Changing a minibinder against an Aeromonas ParB N-terminal domain

The target is a ParB N-terminal domain-containing protein from Aeromonas.

Target sequence: MHFSNNYEVELVLVSSLKHIERFSAKRARWLANRIKKDGVWRVPLALDHEHNLVLDGQHRMEAAKLLGLSHVPVIRYNYAKLNIRSLRKKYFFNWAIVSERALKGDIYPYKTVKHYFPEDSTHQCHILLSELVL

Starting binder: QRFYILQSKSFRKQAKKLGGVKAIMNLIYEKLGLTEKQFQVLASELEEVGDLEELDVDEFLAILDSLADDYEFMEYINDQ

Structure prediction before any mutation:
């Protein structure tokens, strides 16, 4: 038996997700069109374990909004155990500081928080978009 | 048509440490493999999402490294 990994894909309300970084509106629109043409959702978002903070998938979150989806597939991670780094010298943080800032709605500039996930990041699902609406 | 971050005084100052703007362009090609048109798309995206004025070269290269590892970004840019 081959393990895929120990993470479980879960469906989460789009309206409950929270950004941690700014994102490109142009890229989000491109992504929404690509997912629409594909007809399936293939890459789960990465969320923290407590607050539905989007650790990976800022553009996928926005694409889901543009598509009118109610839910998206996600994988949860224990944020306290992830390695993270700042890409910008003026920002110093750990997971708790990133979390606190996101919960206040005061998110980081685009490409600031680099996350290192402990598993192969090749995320796998095949969920029809019709299954992601109420 | 020109990449505006390459015109930044802070960026050009850092670029001198690395062998000039041409050397930086070679690093971008090596990391991302972008055509000139794709490079302009990258520049537009970075300008759209802000905070470019005070990026130095080290931060710029770190962002490029992060983008090179981002499968979704690479699909996006290659589709341009």
């Amino acid at each position: 038996m081959h393990f895929s990994n120990n993470y479980e894909v879960e469906l989460v309300l789009v309206s409950s997700l929270k950004h941690i970084e700014r994102f490109s509106a142009k890229r989000a629109r491109w992504l929404a069109n690509r997912i629409k043409k594909d007809g399936v959702w293939r890459v789960p978002l990465a969320l923290d374990h407590e607050h539905n903070l989007v650790l990976d998938g800022q553009h996928r979150m926005e694409a889901a909004k543009l598509l009118g989806l109610s839910h998206v597939p996600v994988i949860r991670y224990n944020y306290a155990k992830l390695n993270i780094r700042s890409l910008r010298k003026k920002y110093f943080f750990n997971w708790a500081i990133v979390s606190e800032r996101a919960l206040k709605g005061d998110i980081y500039p685009y490409k600031t928080v680099k996350h290192y996930f402990p598993e192969d990041s090749t995320h796998q699902c095949h969920i029809l978009l019709s299954e992601l609406v109420l | 048509q020109r990449f505006y971050i390459l015109q930044s005084k802070s960026f050009r100052k850092q670029a001198k440490k690395l062998g000039g703007v041409k050397a930086i362009m070679n690093l971008i090609y090596e990391k991302l493999g972008l055509t000139e048109k794709q490079f302009q798309v990258l520049a537009s995206e970075l300008e759209e999402v802000g905070d470019l004025e005070e990026l130095d070269v080290d931060e710029f290269l770190a962002i490029l490294d992060s983008l090179a590892d981002d499968y979704e970004f690479m699909e996006y840019i290659n589709d341009q």

All structures and effects here are computed predictions, and none has been confirmed by experiment.

The first candidate changes the binder's Gly50 to Gln and Asp69 to Glu. The old residues only graze the target, at Arg88 and Lys114 respectively. The predicted effect is neutral, so the starting binder remains the current lead. Gln50 brushes the target's Arg22 and Glu69 forms a salt bridge with Lys114, which may be too exposed to solvent to add much.

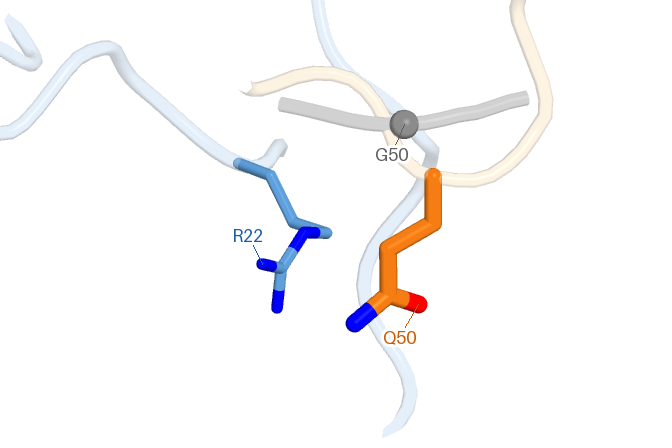
Gly50 to Gln beside the target's Arg22, with the old side chain gray, the new one orange and target residues blue. In every panel, a dashed line is a polar contact in that particular model; some don't hold up in repeat predictions, and the text doesn't count them.

Next come Val49 to Ile and Asp58 to Tyr. In the binder's third helix, Val49 rests against the target's Ser24 and Tyr110; in the fourth, Asp58 pairs with its Lys89. Again the predicted effect is negligible, and neither change is kept. Ile49 lies against Tyr110 and Lys111 and hydrogen-bonds through its backbone to Arg88, while Tyr58 finds no lasting partner. Gains and losses may cancel.

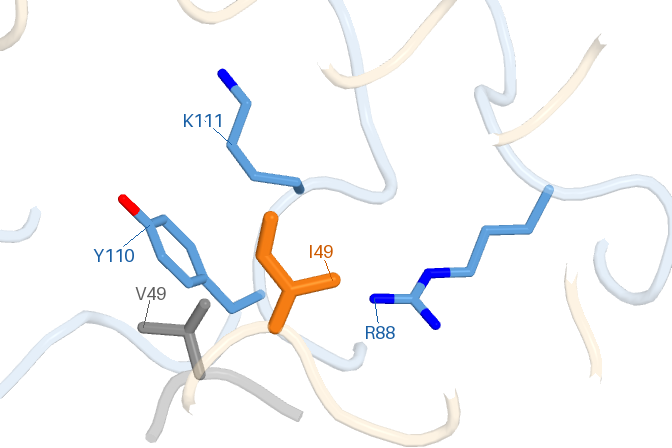
Val49 to Ile near the target's Arg88, Tyr110 and Lys111, with the old binder overlaid on the new pose.

Another candidate changes Glu45 to Leu and Asp70 to Asn. Both acids form salt bridges with the target's Arg27, and Glu45 also touches Ser24 and Tyr110, hydrogen-bonding to the latter. The predicted effect is positive, and this becomes the current lead. Leu45 nestles against Ser24, Arg27 and Tyr110, while Asn70 only skims Arg27 and Lys111. Elsewhere, the binder's Glu48 gains contact with Lys26 and its Leu55 with Arg88. A nonpolar side chain plausibly suits the tyrosine ring and the arginine's carbon stem, though the two changes are not separated here.

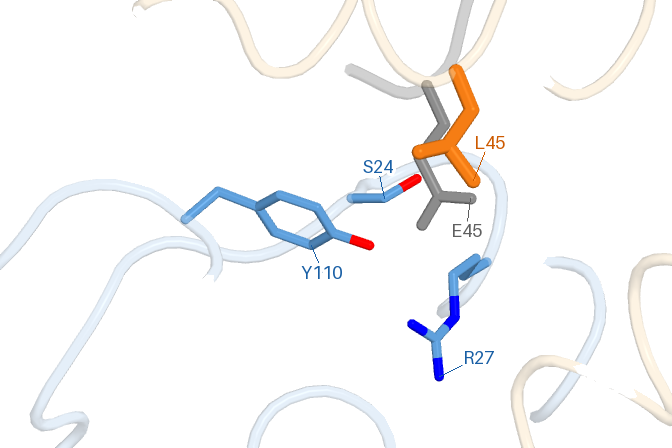
Glu45 to Leu among the target's Ser24, Arg27 and Tyr110.

Leu6 to Gly is then paired with Asp51 to Val, both in binder loops. Leu6 has no stable target contact, and Asp51's backbone hydrogen-bonds to the target's Arg88. The predicted effect is strongly negative. The model cannot place this binder with confidence, so there are no new contacts to read. Glycine might loosen the fold, or valine might distort the loop at the interface.

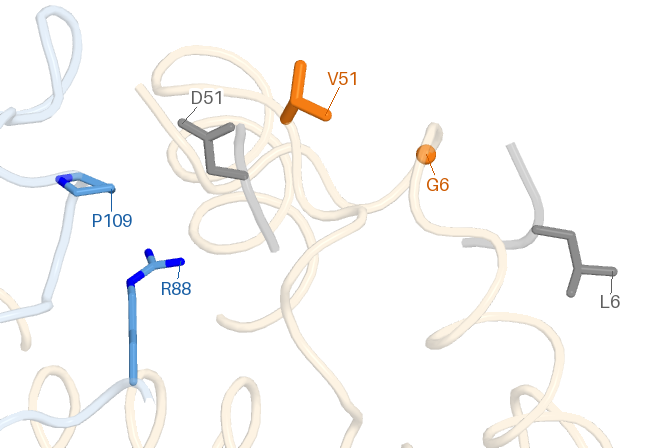
Asp51 to Val and Leu6 to Gly, overlaid on the earlier pose with the target's Arg88 and Pro109.

The next changes are Glu48 to Tyr and Gln80 to Val. Glu48 hydrogen-bonds to the target's Ser24 and the backbone of Ala25 and Lys26, whereas the terminal Gln80 just brushes Trp30. A large negative effect is predicted, again without a reliable pose. Glu48 is the likelier cause: a carboxylate suits the exposed backbone NH groups at the start of a target helix, and tyrosine is a poor substitute.

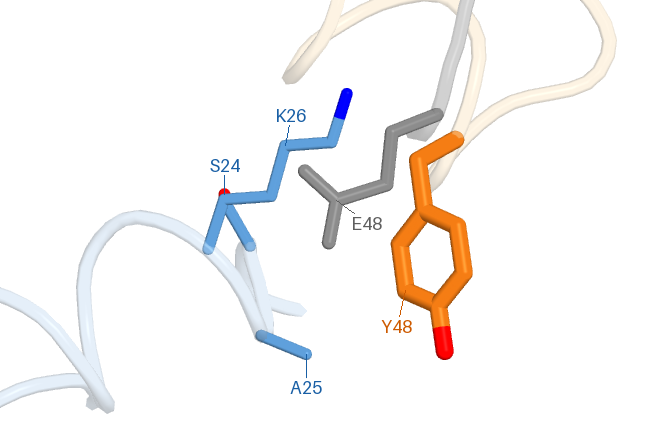
Glu48 to Tyr, overlaid on the earlier pose with the target's Ser24, Ala25 and Lys26.

Now Leu55 changes to Glu and Glu59 to Tyr. Both lie against the target's Arg88, and Glu59 also touches Lys89 and hydrogen-bonds to its backbone. The predicted effect is sharply negative. The binder shifts, with Glu55 off the target and Tyr59 engaging Arg88, Lys111 and the backbone of Tyr110. The third helix loses hydrogen bonds to Lys26, suggesting that the new contacts come at the expense of the overall fit.

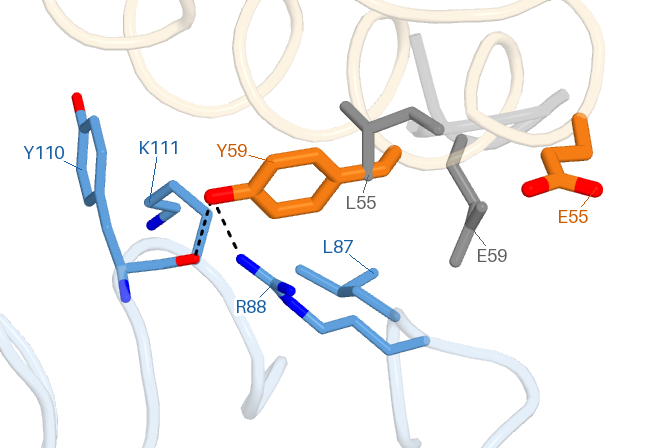
Glu59 to Tyr and Leu55 to Glu, with the old binder overlaid on the new pose near the target's Leu87, Arg88, Tyr110 and Lys111.

Glu59 to Met comes with Ser66 to Thr, both in the fourth helix. Glu59 holds the target's Arg88 and Lys89, and Ser66 hydrogen-bonds to its Lys111. Here the predicted effect is heavily negative. No dependable pose emerges, so the reason is uncertain, but methionine cannot replace the carboxylate's hydrogen bond to the Lys89 backbone.

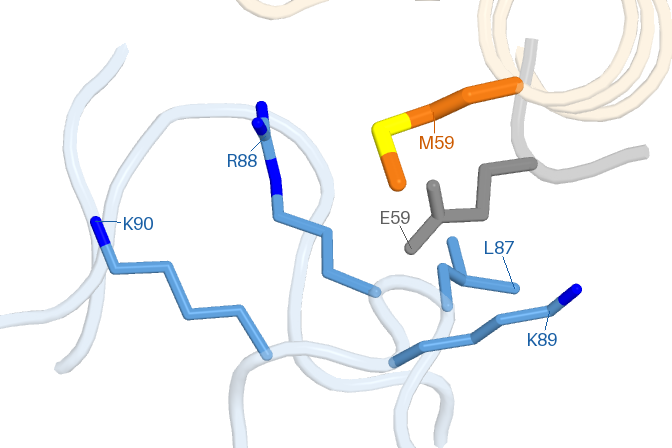
Glu59 to Met, overlaid on the earlier pose with the target's Leu87, Arg88, Lys89 and Lys90.

Another candidate combines Leu55 to Phe with Ser66 to Thr, altering the contacts with the target's Arg88 and Lys111 respectively. Its predicted effect is negative. Phe55 makes no consistent contact, Thr66 touches Lys111 without the hydrogen bond, and the binder's Asp51 loses its backbone bond to Arg88. Either the bulky ring or threonine's added methyl could be upsetting the polar contacts.

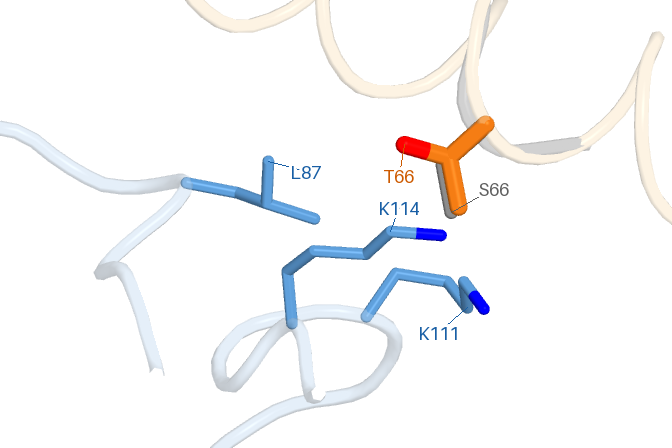
Ser66 to Thr near the target's Leu87, Lys111 and Lys114.

In the fifth helix, Phe73 changes to Ser and Glu75 to Leu. Phe73 leans on the target's Arg27, and Glu75 forms a salt bridge with its Arg34. The prediction shows a negative effect. Ser73 hydrogen-bonds to Arg27 and touches Trp30, Leu75 leaves the target, and the pose shifts, pulling Leu45 off Arg27 and Tyr110. New contacts at Val49 apparently do not make up for losing these, the ring and the charge pair.

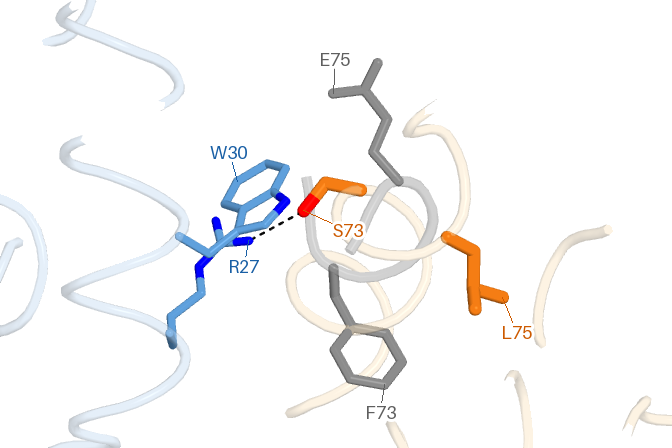
Phe73 to Ser and Glu75 to Leu, with the old binder overlaid on the new pose near the target's Arg27 and Trp30.

Next are Asn70 to Asp, restoring the starting residue, and Glu75 to Asp. Asn70 only skims the target's Arg27 and Lys111, while Glu75 pairs with Arg34. This time the predicted effect is positive, and both changes join Leu45 in the current lead. Asp70 forms salt bridges with Arg27 and Lys111, Asp75 keeps the Arg34 bridge and rests against that residue, and the binder's Glu54 picks up Lys90. Added negative charge should suit this basic surface, though either change could contribute.

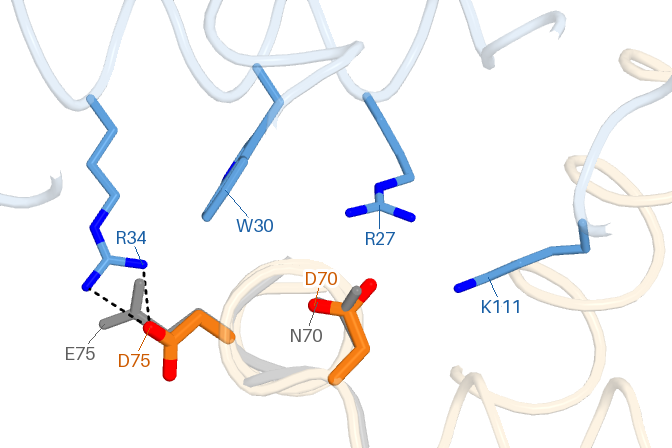
Glu75 to Asp and Asn70 to Asp with the target's Arg27, Trp30, Arg34 and Lys111.

Leu55 to Phe is now tried with Leu67 to Ile. The leucines rest on the target's Arg88 and Lys111 respectively. The result is a large negative predicted effect. Phe55 keeps its Arg88 contact, but Ile67 hardly reaches Lys111. Asp51 loses its bonds to Arg22 and Arg88, and Glu48 its bond to the Lys26 backbone. Altered side-chain shape seems to unsettle polar contacts some distance away.

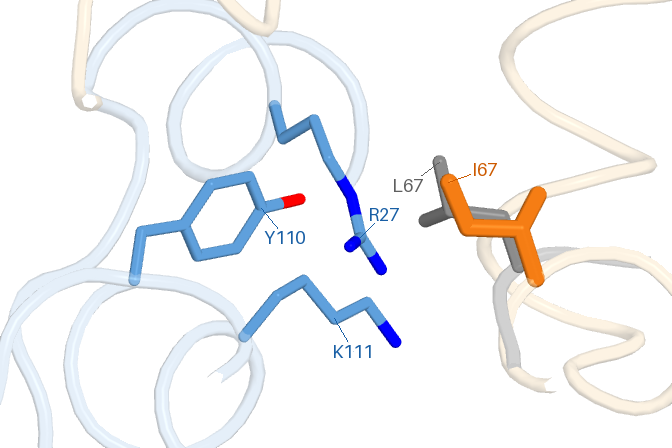
Leu67 to Ile near the target's Arg27, Tyr110 and Lys111.

The following candidate changes Asp56 to Gln and Phe73 to Thr. Asp56 forms a salt bridge with the target's Lys89, and Phe73 covers Arg27. The effect is predicted to be negative. Both new residues hydrogen-bond to the same partners, and the binder's Leu46 and Leu67 reach Tyr110, but Asp70 loses its Lys111 bridge. Neutral hydrogen bonds are probably a poor trade for a charge pair and an aromatic ring against arginine.

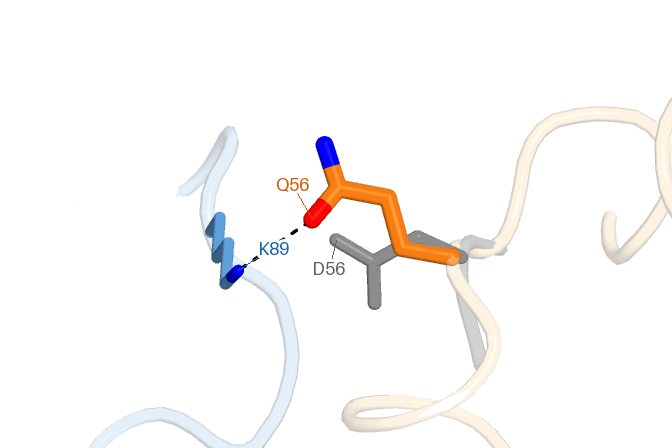
Asp56 to Gln beside the target's Lys89.

Then come Asp51 to Val and Leu67 to Phe. In the current lead, Asp51 pairs with the target's Arg22, touches Pro109 and bonds through its backbone to Arg88; Leu67 lies on Lys111. The predicted effect comes out negative. Val51 only grazes Arg88, while Phe67 contacts Tyr110 as well as Lys111 and the binder's Asp69 gains a bridge to Lys114. Losing Asp51's interactions may outweigh these additions.

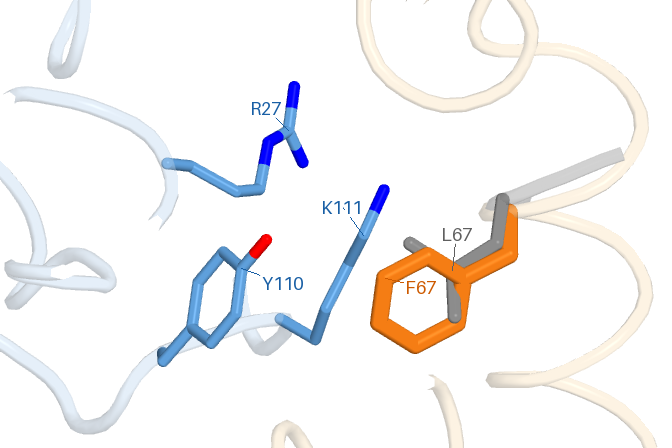
Leu67 to Phe near the target's Arg27, Tyr110 and Lys111.

Leu45 to Pro accompanies Glu59 to Met. Leu45 sits against the target's Ser24, Arg27 and Tyr110, and Glu59 against Arg88 and Lys89. The predicted effect is strongly negative. Pro45 retains only Tyr110, and nearby Glu48 lets go of Ser24. Met59 lies along Leu87, Arg88 and Lys89 without the hydrogen bond to the backbone. Proline likely distorts the third helix, compounding that loss.

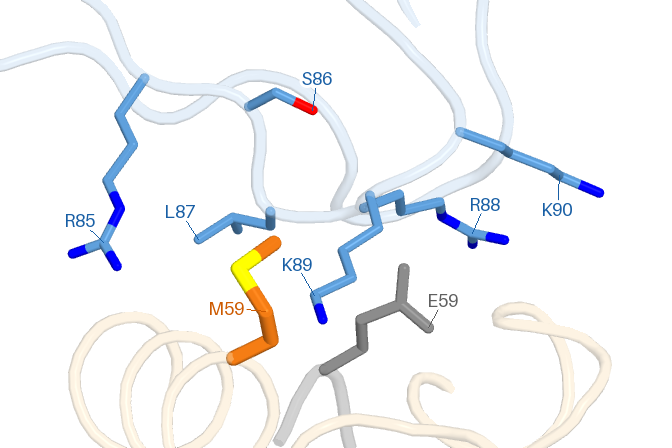
Glu59 to Met beside the target's Arg85, Ser86, Leu87, Arg88, Lys89 and Lys90.

Another candidate changes Ser44 to Glu and Ser66 to Asp. The serines hydrogen-bond to the target's Lys26 and Lys111 respectively. The predicted effect is essentially nil, and the current lead stands. Asp66 touches Leu87 and forms salt bridges with Lys111 and Lys114, but Glu44 scarcely meets Lys26. A gain at one site may offset a loss at the other.

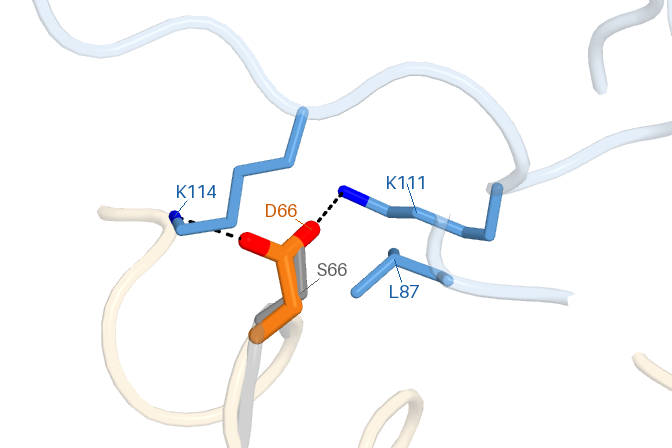
Ser66 to Asp with the target's Leu87, Lys111 and Lys114.

Leu45 to Val is combined with Asp51 to Tyr. Leu45 spans the target's Ser24, Arg27 and Tyr110, and Asp51 engages Arg22, Arg88 and Pro109. A negative effect is predicted. Val45 reaches only Tyr110, while Tyr51 rests on Arg22 and Pro109 with neither the salt bridge nor the backbone bond. Valine appears too short, and tyrosine supplies bulk without the matching charge.

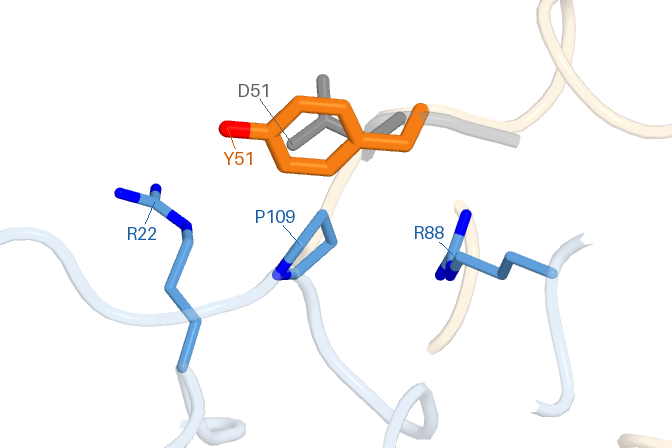
Asp51 to Tyr near the target's Arg22, Arg88 and Pro109.

Next, Leu55 changes to Phe and Leu67 to Val, at the contacts with the target's Arg88 and Lys111. The predicted effect is negative by a wide margin. Val67 still touches Lys111, but Phe55 disengages, Asp51 loses Arg88 and Pro109, and Ser44 loses its bond to Lys26. Every Phe55 candidate loses the Asp51 bond to Arg88, which suggests the ring disturbs this binder loop, although it is never tested alone.

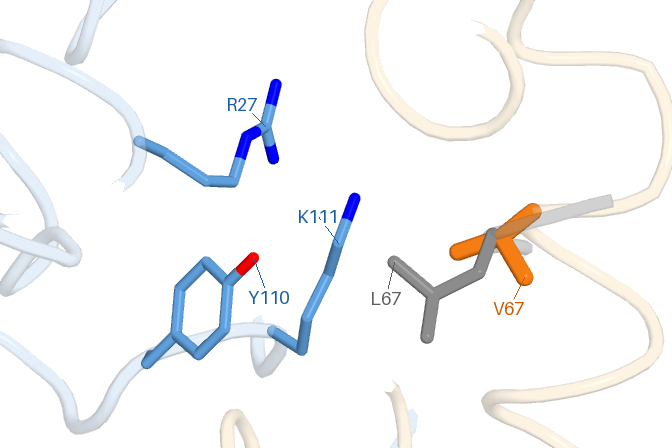
Leu67 to Val near the target's Arg27, Tyr110 and Lys111.

Glu48 to Gln is paired with Asp79 to Trp. Glu48 bonds to the target's Ser24 and the backbone of Ala25 and Lys26, while Asp79 hydrogen-bonds to Trp30. The model predicts a large negative effect. Gln48 keeps only the Ser24 bond, Trp79 lies against Trp30 and Arg34 without a hydrogen bond, and Asp51 again loses its bond to Arg88. As with Tyr48, a neutral residue seems unable to replace the carboxylate, though Trp79 may share the blame.

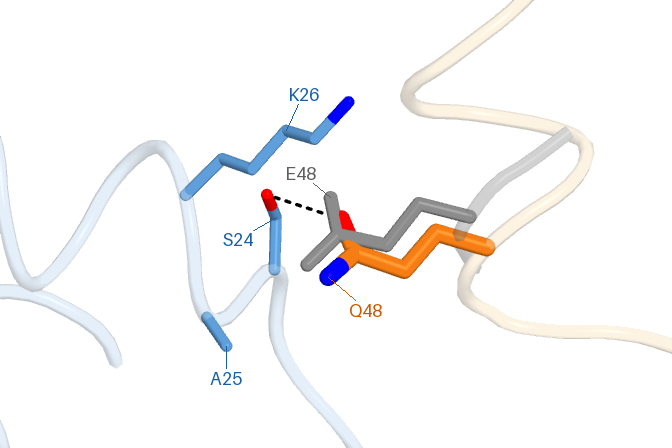
Glu48 to Gln beside the target's Ser24, Ala25 and Lys26.

The best design overall differs from the start by Glu45 to Leu and Glu75 to Asp. It is predicted to improve on the starting binder, and its interface is modelled with confidence.

Final binder: QRFYILQSKSFRKQAKKLGGVKAIMNLIYEKLGLTEKQFQVLASLLEEVGDLEELDVDEFLAILDSLADDYEFMDYINDQ

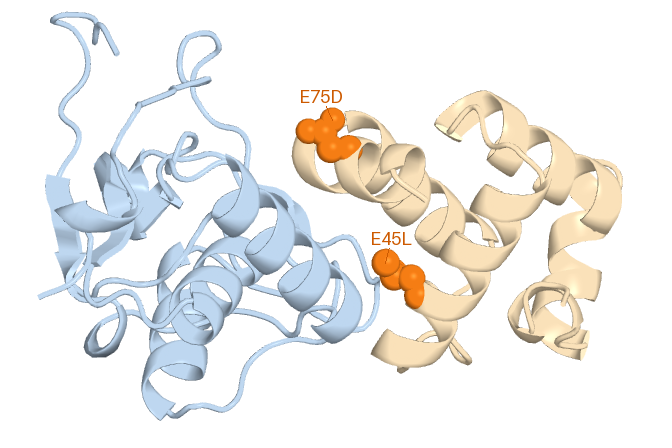
The final complex, with the target pale blue, the binder pale orange and the side chains that differ from the start as orange spheres.

The predictions favor an acidic binder face with a few well-fitted nonpolar side chains, bearing in mind that all changes were made in pairs. The clearest preferences are for the binder's Glu48 against the target's Ser24 to Lys26, Glu59 against the Lys89 backbone, and Asp51 between Arg22 and Arg88. Further acids meet the surrounding positive charges: Glu54 at Lys90, Asp56 at Lys89, Asp70 at Arg27 and Lys111, Glu72 at Arg27 and Arg60, and Asp75 at Arg34. Asp58 appears more dispensable, and position 66 tolerates Ser or Asp facing Lys111.

For packing, the predictions favor the binder's Leu45 against Ser24, Arg27 and Tyr110, Leu55 against Arg88, Leu67 against Lys111 and Phe73 against Arg27. The binder's Ile63 covers Leu87, and its Tyr76 and Asp79 meet Trp30. They weigh against neutral replacements at 48, 51 and 59, proline or valine at 45, phenylalanine or glutamate at 55, threonine at 66, beta-branched residues at 67 and small polar residues at 73. A new contact tends not to pay when existing hydrogen bonds are lost along with it.